# An antibody Fv against 30S ribosomal protein S1

The starting design was an antibody Fv modelled against strands and loops of 30S ribosomal protein S1 from Bacteroidota, possibly a single domain of it. All structures and binding effects described here were computed, not measured.

Target sequence: MVGFELTINEKKISATLAKGVVSIILTKVTNETTDSIDLNFGGLDLTKDENIQWYDNKLNVGDEILIKVKEIDVNTKPIEAKKKNIEEVNKEKIKTYNRLKKELEEEGLL

Starting design: VH: QVQLVQSGAEVKKPGASVKVSCKASGYTKDNYRINWVRQAPGQGLEWMGEINLNRGNTYYDEKFQGRVTMTRDTSISTAYMELSRLRSDDTAVYYCARLDTIGGEYRYYWGQGTTVTVSS VL: DIQMTQSPSFLSASVGDRVTITCRASQSVDDLLAWYQQKPEKAPKRLIYKASNLLSGVPSRFSGSGSGTEFTLTISSLQPEDFATYYCQQGEAFPETFGQGTKLEIK

Binder residues carry H: for the heavy chain or L: for the light chain, and target residues have no prefix. Numbering is sequential along each chain.

The light chain sat mainly over the target's Asn9 to Lys12 segment. CDR-H2 lay along Asp56 to Lys58, while CDR-H3 reached Asn9, Glu10, Asp63 and Glu64. Each mutant was made from and compared with the reference, the best design up to that point.

## The heavy-chain loops and their neighbours

H:Y106G removed a CDR-H3 tyrosine that hydrogen-bonded to Asn9 and Glu64 and rested against Asn9 and Glu10. When it was applied to the binder, predicted binding went down. No reliable pose emerged, but glycine could supply neither the ring nor the hydroxyl, a likely reason for the loss.

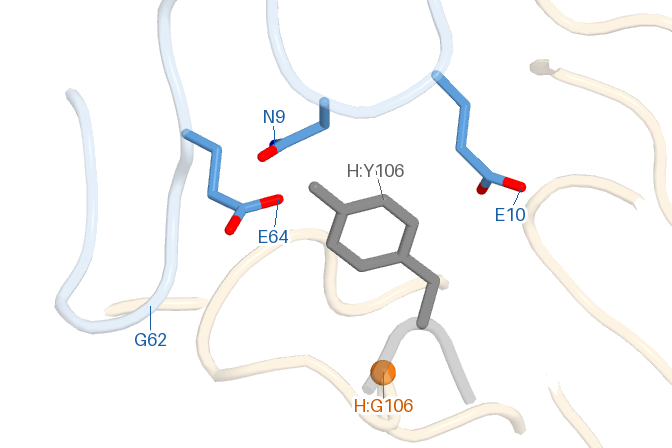
H:Y106G is overlaid on the reference pose, with the old side chain gray, the new residue orange, and target Asn9, Glu10 and Glu64 blue. These views use one predicted model apiece and draw its polar contacts as dashes; the description keeps to bonds found in a majority of the models.

H:R55H replaced a CDR-H2 arginine that formed salt bridges with Asp38 and Asp56 and lay against Asp56 and Asn57. In the reference, it seemed unfavorable to modelled binding. The mutant's placement was uncertain. Histidine, shorter and mostly neutral, was probably a poorer partner for the aspartates.

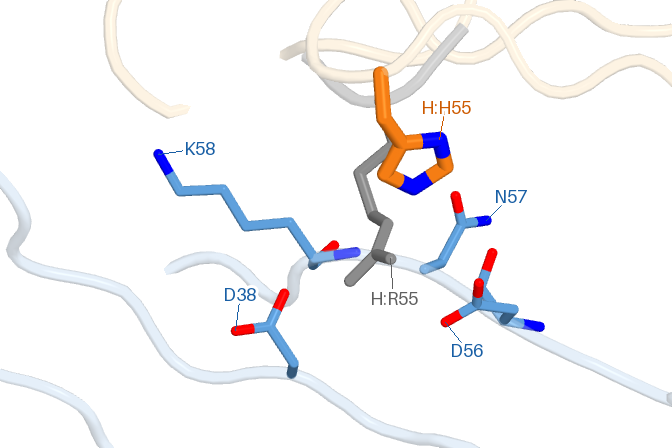
H:R55H is overlaid on the reference pose near target Asp38, Asp56, Asn57 and Lys58.

H:I102F, L:Y49D and L:E96M came together. H:Ile102 had grazed Val61, the framework residue L:Tyr49 had grazed Glu10, and L:Glu96 in CDR-L3 had formed a salt bridge with Lys11. The predicted consequence was weakened binding, with no dependable structure. Losing the bridge or placing an acid near Glu10 could have contributed, but the effects could not be separated.

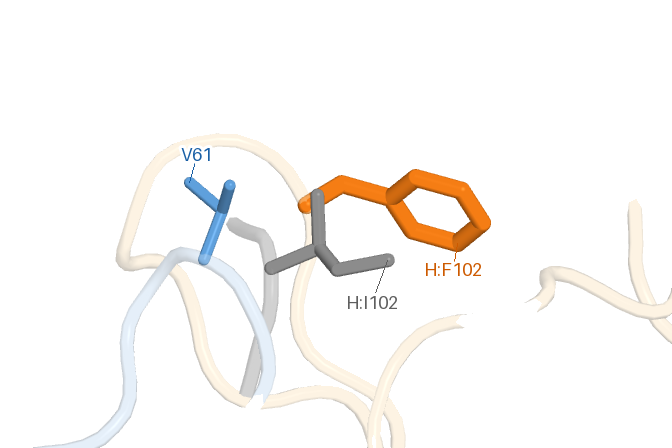
H:I102F is overlaid on the reference pose beside target Val61.

H:N31S, H:N54D and H:Y59H changed CDR-H1 and CDR-H2 residues that leaned on Asn60, Lys58 and Ile79, respectively. With these substitutions, computed binding weakened. The pose was unresolved, so poorer packing was only a possible explanation, and no single change could be blamed.

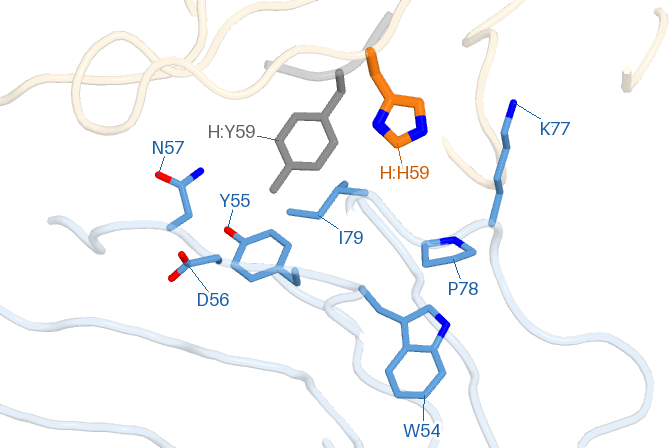
H:Y59H is shown with target residues including Trp54, Asp56 and Ile79.

## The light-chain edge

L:D30E lengthened a CDR-L1 aspartate that paired with Lys12 and also lay near the like charge of Glu5. When this change was made, predicted binding fell. No trustworthy geometry was available to explain why, but preserving the charge was apparently not enough.

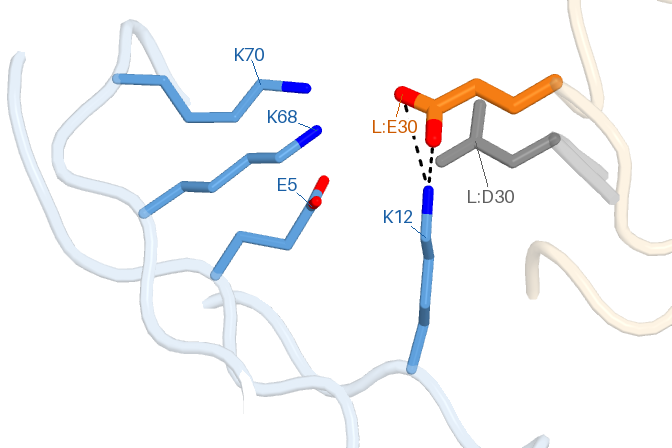
L:D30E is shown with target Glu5, Lys12, Lys68 and Lys70.

L:Y49G removed the framework tyrosine that brushed Glu10. It appeared unfavorable to computed binding, and the complex could not be placed with confidence. So faint a contact did not explain the result; the ring may have supported neighbouring loops.

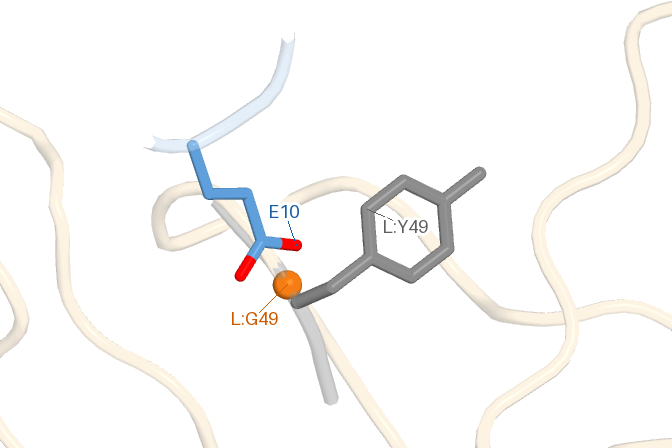
L:Y49G is shown beside target Glu10.

## The heavy chain around Asp56 to Asp63

H:N57K replaced a CDR-H2 asparagine that hydrogen-bonded to the Asp56 backbone. The modelled consequence was roughly preserved binding. H:Lys57 lay against Ile79 and formed a salt bridge with Glu80, while H:Thr101 gained a hydrogen bond to the Asp63 backbone. Gains and losses probably balanced, and the starting design remained the reference.

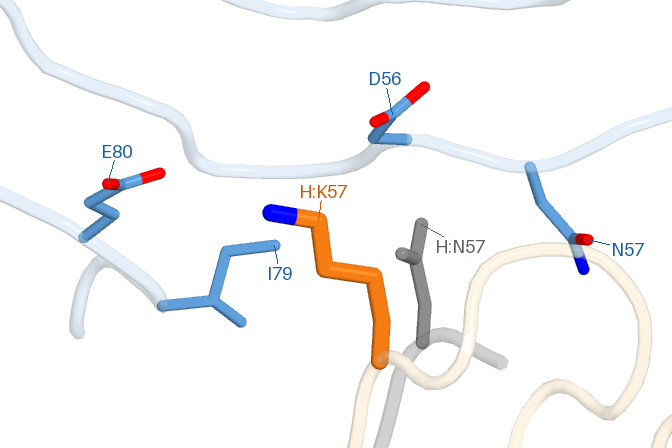
H:N57K is shown with target Asp56, Asn57, Ile79 and Glu80.

H:R33E reversed the charge of a CDR-H1 residue that had formed a salt bridge with Asp63. With this substitution, predicted binding improved. H:Glu33 paired with Lys11 instead, and H:Tyr59 gained a hydrogen bond to the Trp54 backbone. Arginine may have been poorly suited to a site so near Lys11, despite its own salt bridge. This mutant became the reference.

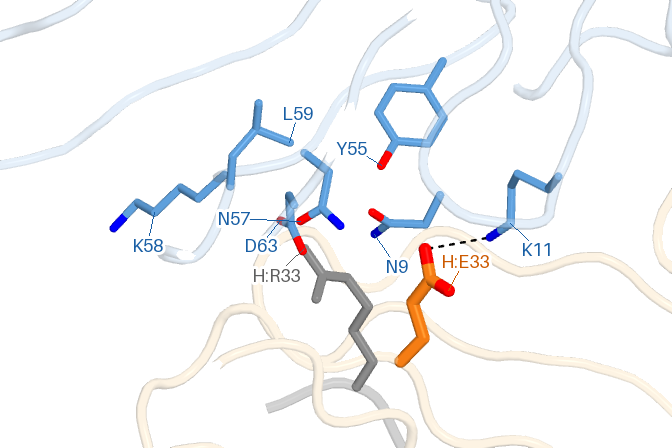
H:R33E is shown with target residues including Lys11, Asn57 and Asp63.

H:T101N changed a CDR-H3 threonine that nestled against Gly62 and hydrogen-bonded to Asp63. When it was applied, computed binding dropped sharply. The asparagine hydrogen-bonded to Asn9 and the Gly62 backbone instead, and H:Asn52 lost its packing against target Asn57. The new bonds apparently could not replace threonine's close fit to this loop.

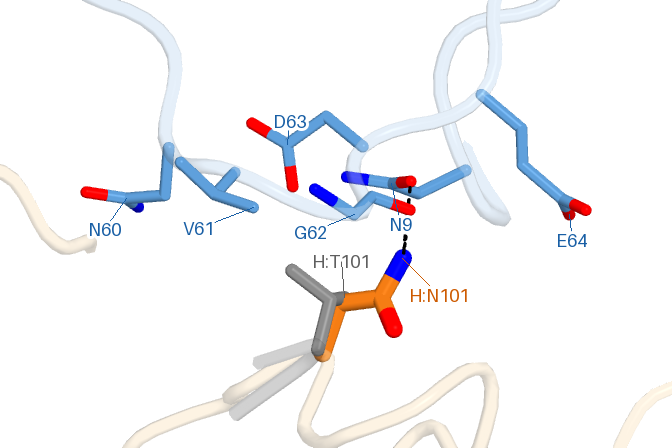
H:T101N is shown with target Asn9 and the loop from Asn60 to Glu64.

## CDR-L3 at Glu10 to Lys12

L:F94N replaced a phenylalanine that rested on Lys11. In the reference, it seemed largely inconsequential for predicted binding. The asparagine hardly reached Lys11, and CDR-H2 lost some packing against Asn57 as well as hydrogen bonds to the Asp56 and Trp54 backbones. These losses did not explain the level result, and the mutant was set aside.

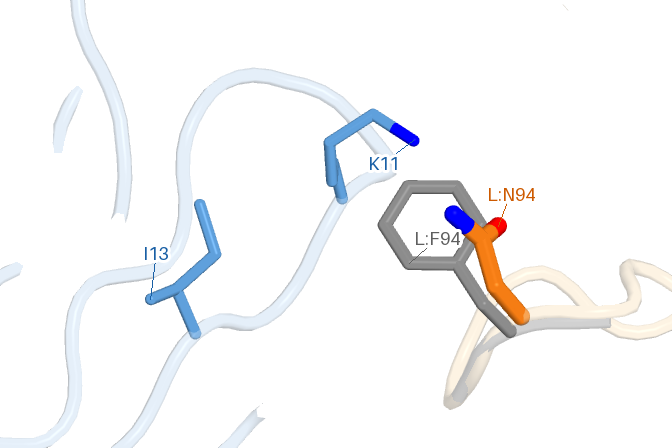
L:F94N is shown with target Lys11 and Ile13.

L:G91T added a side chain where glycine had only skimmed Glu10, Lys11 and Lys12. With it, modelled binding improved. L:Thr91 fitted against Glu10 and hydrogen-bonded to its backbone. L:Glu92 gained a backbone-to-backbone hydrogen bond with Lys12, and H:Glu33 bonded to target Asn57, although H:Tyr59 lost its bond to Trp54. Threonine probably filled a gap and settled the loop against the target. It joined H:Glu33 in the reference.

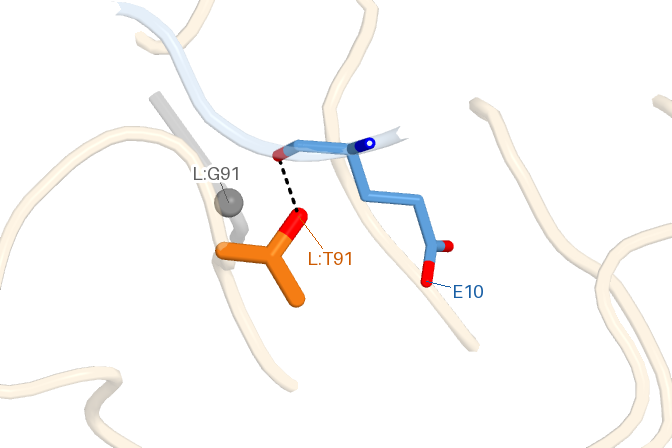
L:G91T is shown beside target Glu10.

## Across both chains

H:E33N, L:L32F and L:F94N were combined. H:Glu33 had engaged Lys11 and Asn57, L:Leu32 in CDR-L1 had lain against Glu10 and Lys12, and L:Phe94 had touched Lys11. The predicted consequence was greatly weakened binding. H:Asn33 scarcely reached Lys11, L:Asn94 hydrogen-bonded to it, and L:Phe32 added Thr7 to leucine's contacts. H:Tyr32 gained packing against Asn60, but the hydrogen bonds from the H:Asn31 backbone to Asn60 and from H:Tyr106 to Asn9 disappeared. The bulkier L:Phe32 may have shifted the interface, though it was never tested alone.

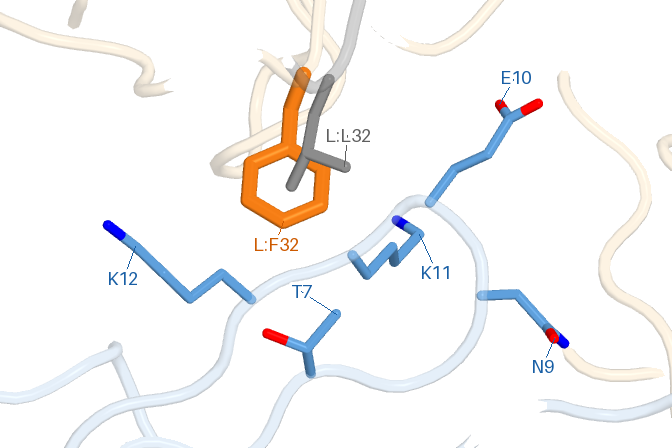
L:L32F is shown with target Thr7 and Asn9 to Lys12.

L:D30Y, L:L32T and L:Y49N replaced the aspartate paired with Lys12, the leucine against Glu10 and Lys12, and the tyrosine grazing Glu10. With these changes, computed binding weakened greatly. No convincing pose resulted, but the combined loss of charge pairing and packing around Lys12 was a plausible cause.

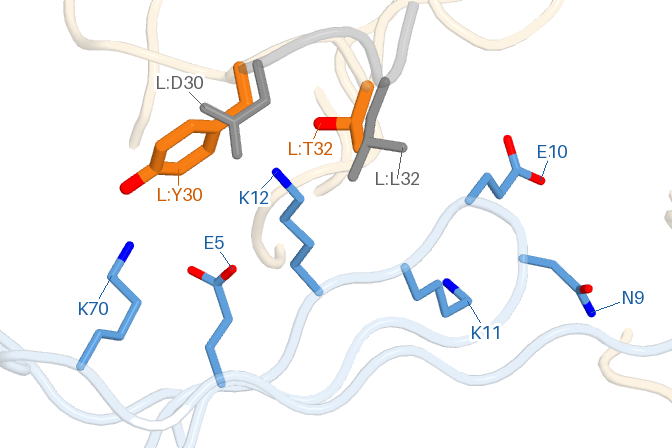
L:L32T and L:D30Y are shown with target residues including Glu5, Glu10 and Lys12.

H:N52L, H:T101L and L:T91R altered residues that both packed and hydrogen-bonded: H:Asn52 at Asn57, H:Thr101 at Gly62 and Asp63, and L:Thr91 at Glu10. When they were applied together, predicted binding fell steeply, and the geometry was uncertain. The leucines lacked hydrogen-bonding side chains, and arginine may have been crowded or repelled near Lys11 and Lys12. The reference stayed unchanged.

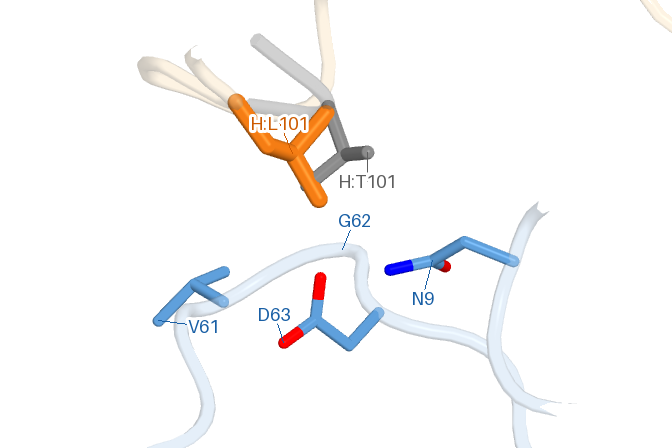
H:T101L is shown with target Asn9, Val61, Gly62 and Asp63.

H:E33N, H:N52S and L:F94N changed the glutamate linking Lys11 and Asn57, the CDR-H2 asparagine bonded to Asn57, and the phenylalanine on Lys11. Placed in the reference, the set appeared favorable to modelled binding and was carried forward. H:Asn33, H:Ser52 and now H:Asn54 hydrogen-bonded to target Asn57, while L:Asn94 bonded to Lys11. H:Tyr32 met Asn60, although H:Arg55 came near the like charge of Lys58. Serine may have made room for this polar network, but no substitution could be credited alone. Context mattered, since H:E33N and L:F94N had fared far worse alongside L:L32F.

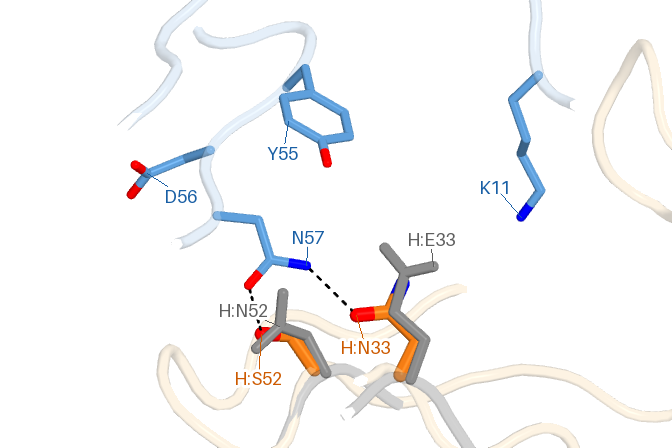
H:E33N and H:N52S are shown with target Lys11, Tyr55, Asp56 and Asn57.

## The whole interface

This last mutant was the best overall, with a confidently modelled interface and far better predicted binding than the start. Its net substitutions were H:R33N, H:N52S, L:G91T and L:F94N.

Final design: VH: QVQLVQSGAEVKKPGASVKVSCKASGYTKDNYNINWVRQAPGQGLEWMGEISLNRGNTYYDEKFQGRVTMTRDTSISTAYMELSRLRSDDTAVYYCARLDTIGGEYRYYWGQGTTVTVSS VL: DIQMTQSPSFLSASVGDRVTITCRASQSVDDLLAWYQQKPEKAPKRLIYKASNLLSGVPSRFSGSGSGTEFTLTISSLQPEDFATYYCQQTEANPETFGQGTKLEIK

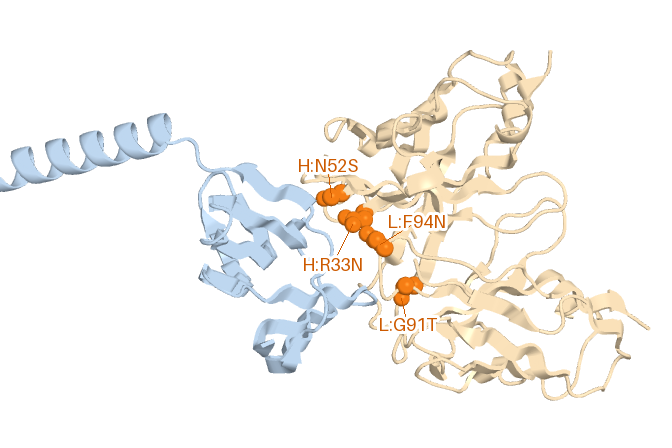
The final complex is shown with the target pale blue, the binder pale orange, and side chains that differ from the start as orange spheres.

The predictions favored a closely fitted, polar binder. Single substitutions supported tyrosine at H:106 against Asn9, Glu10 and Glu64, arginine at H:55 for Asp38 and Asp56, and aspartate at L:30 for Lys12. They also supported compact threonines at H:101 and L:91, against the Gly62 loop and Glu10. The best model surrounded target Asn57 with small, neutral hydrogen-bonding side chains at H:33, H:52 and H:54, and met Lys11 with H:Glu50, L:Glu96 and L:Asn94.

The predictions disfavored arginine at H:33, glycine in place of H:Tyr106 or L:Tyr49, and even modest swaps such as L:D30E and H:T101N. Less certainly, because the evidence came from combined substitutions, they favored keeping L:Leu32 and avoiding larger side chains at H:52 and L:91.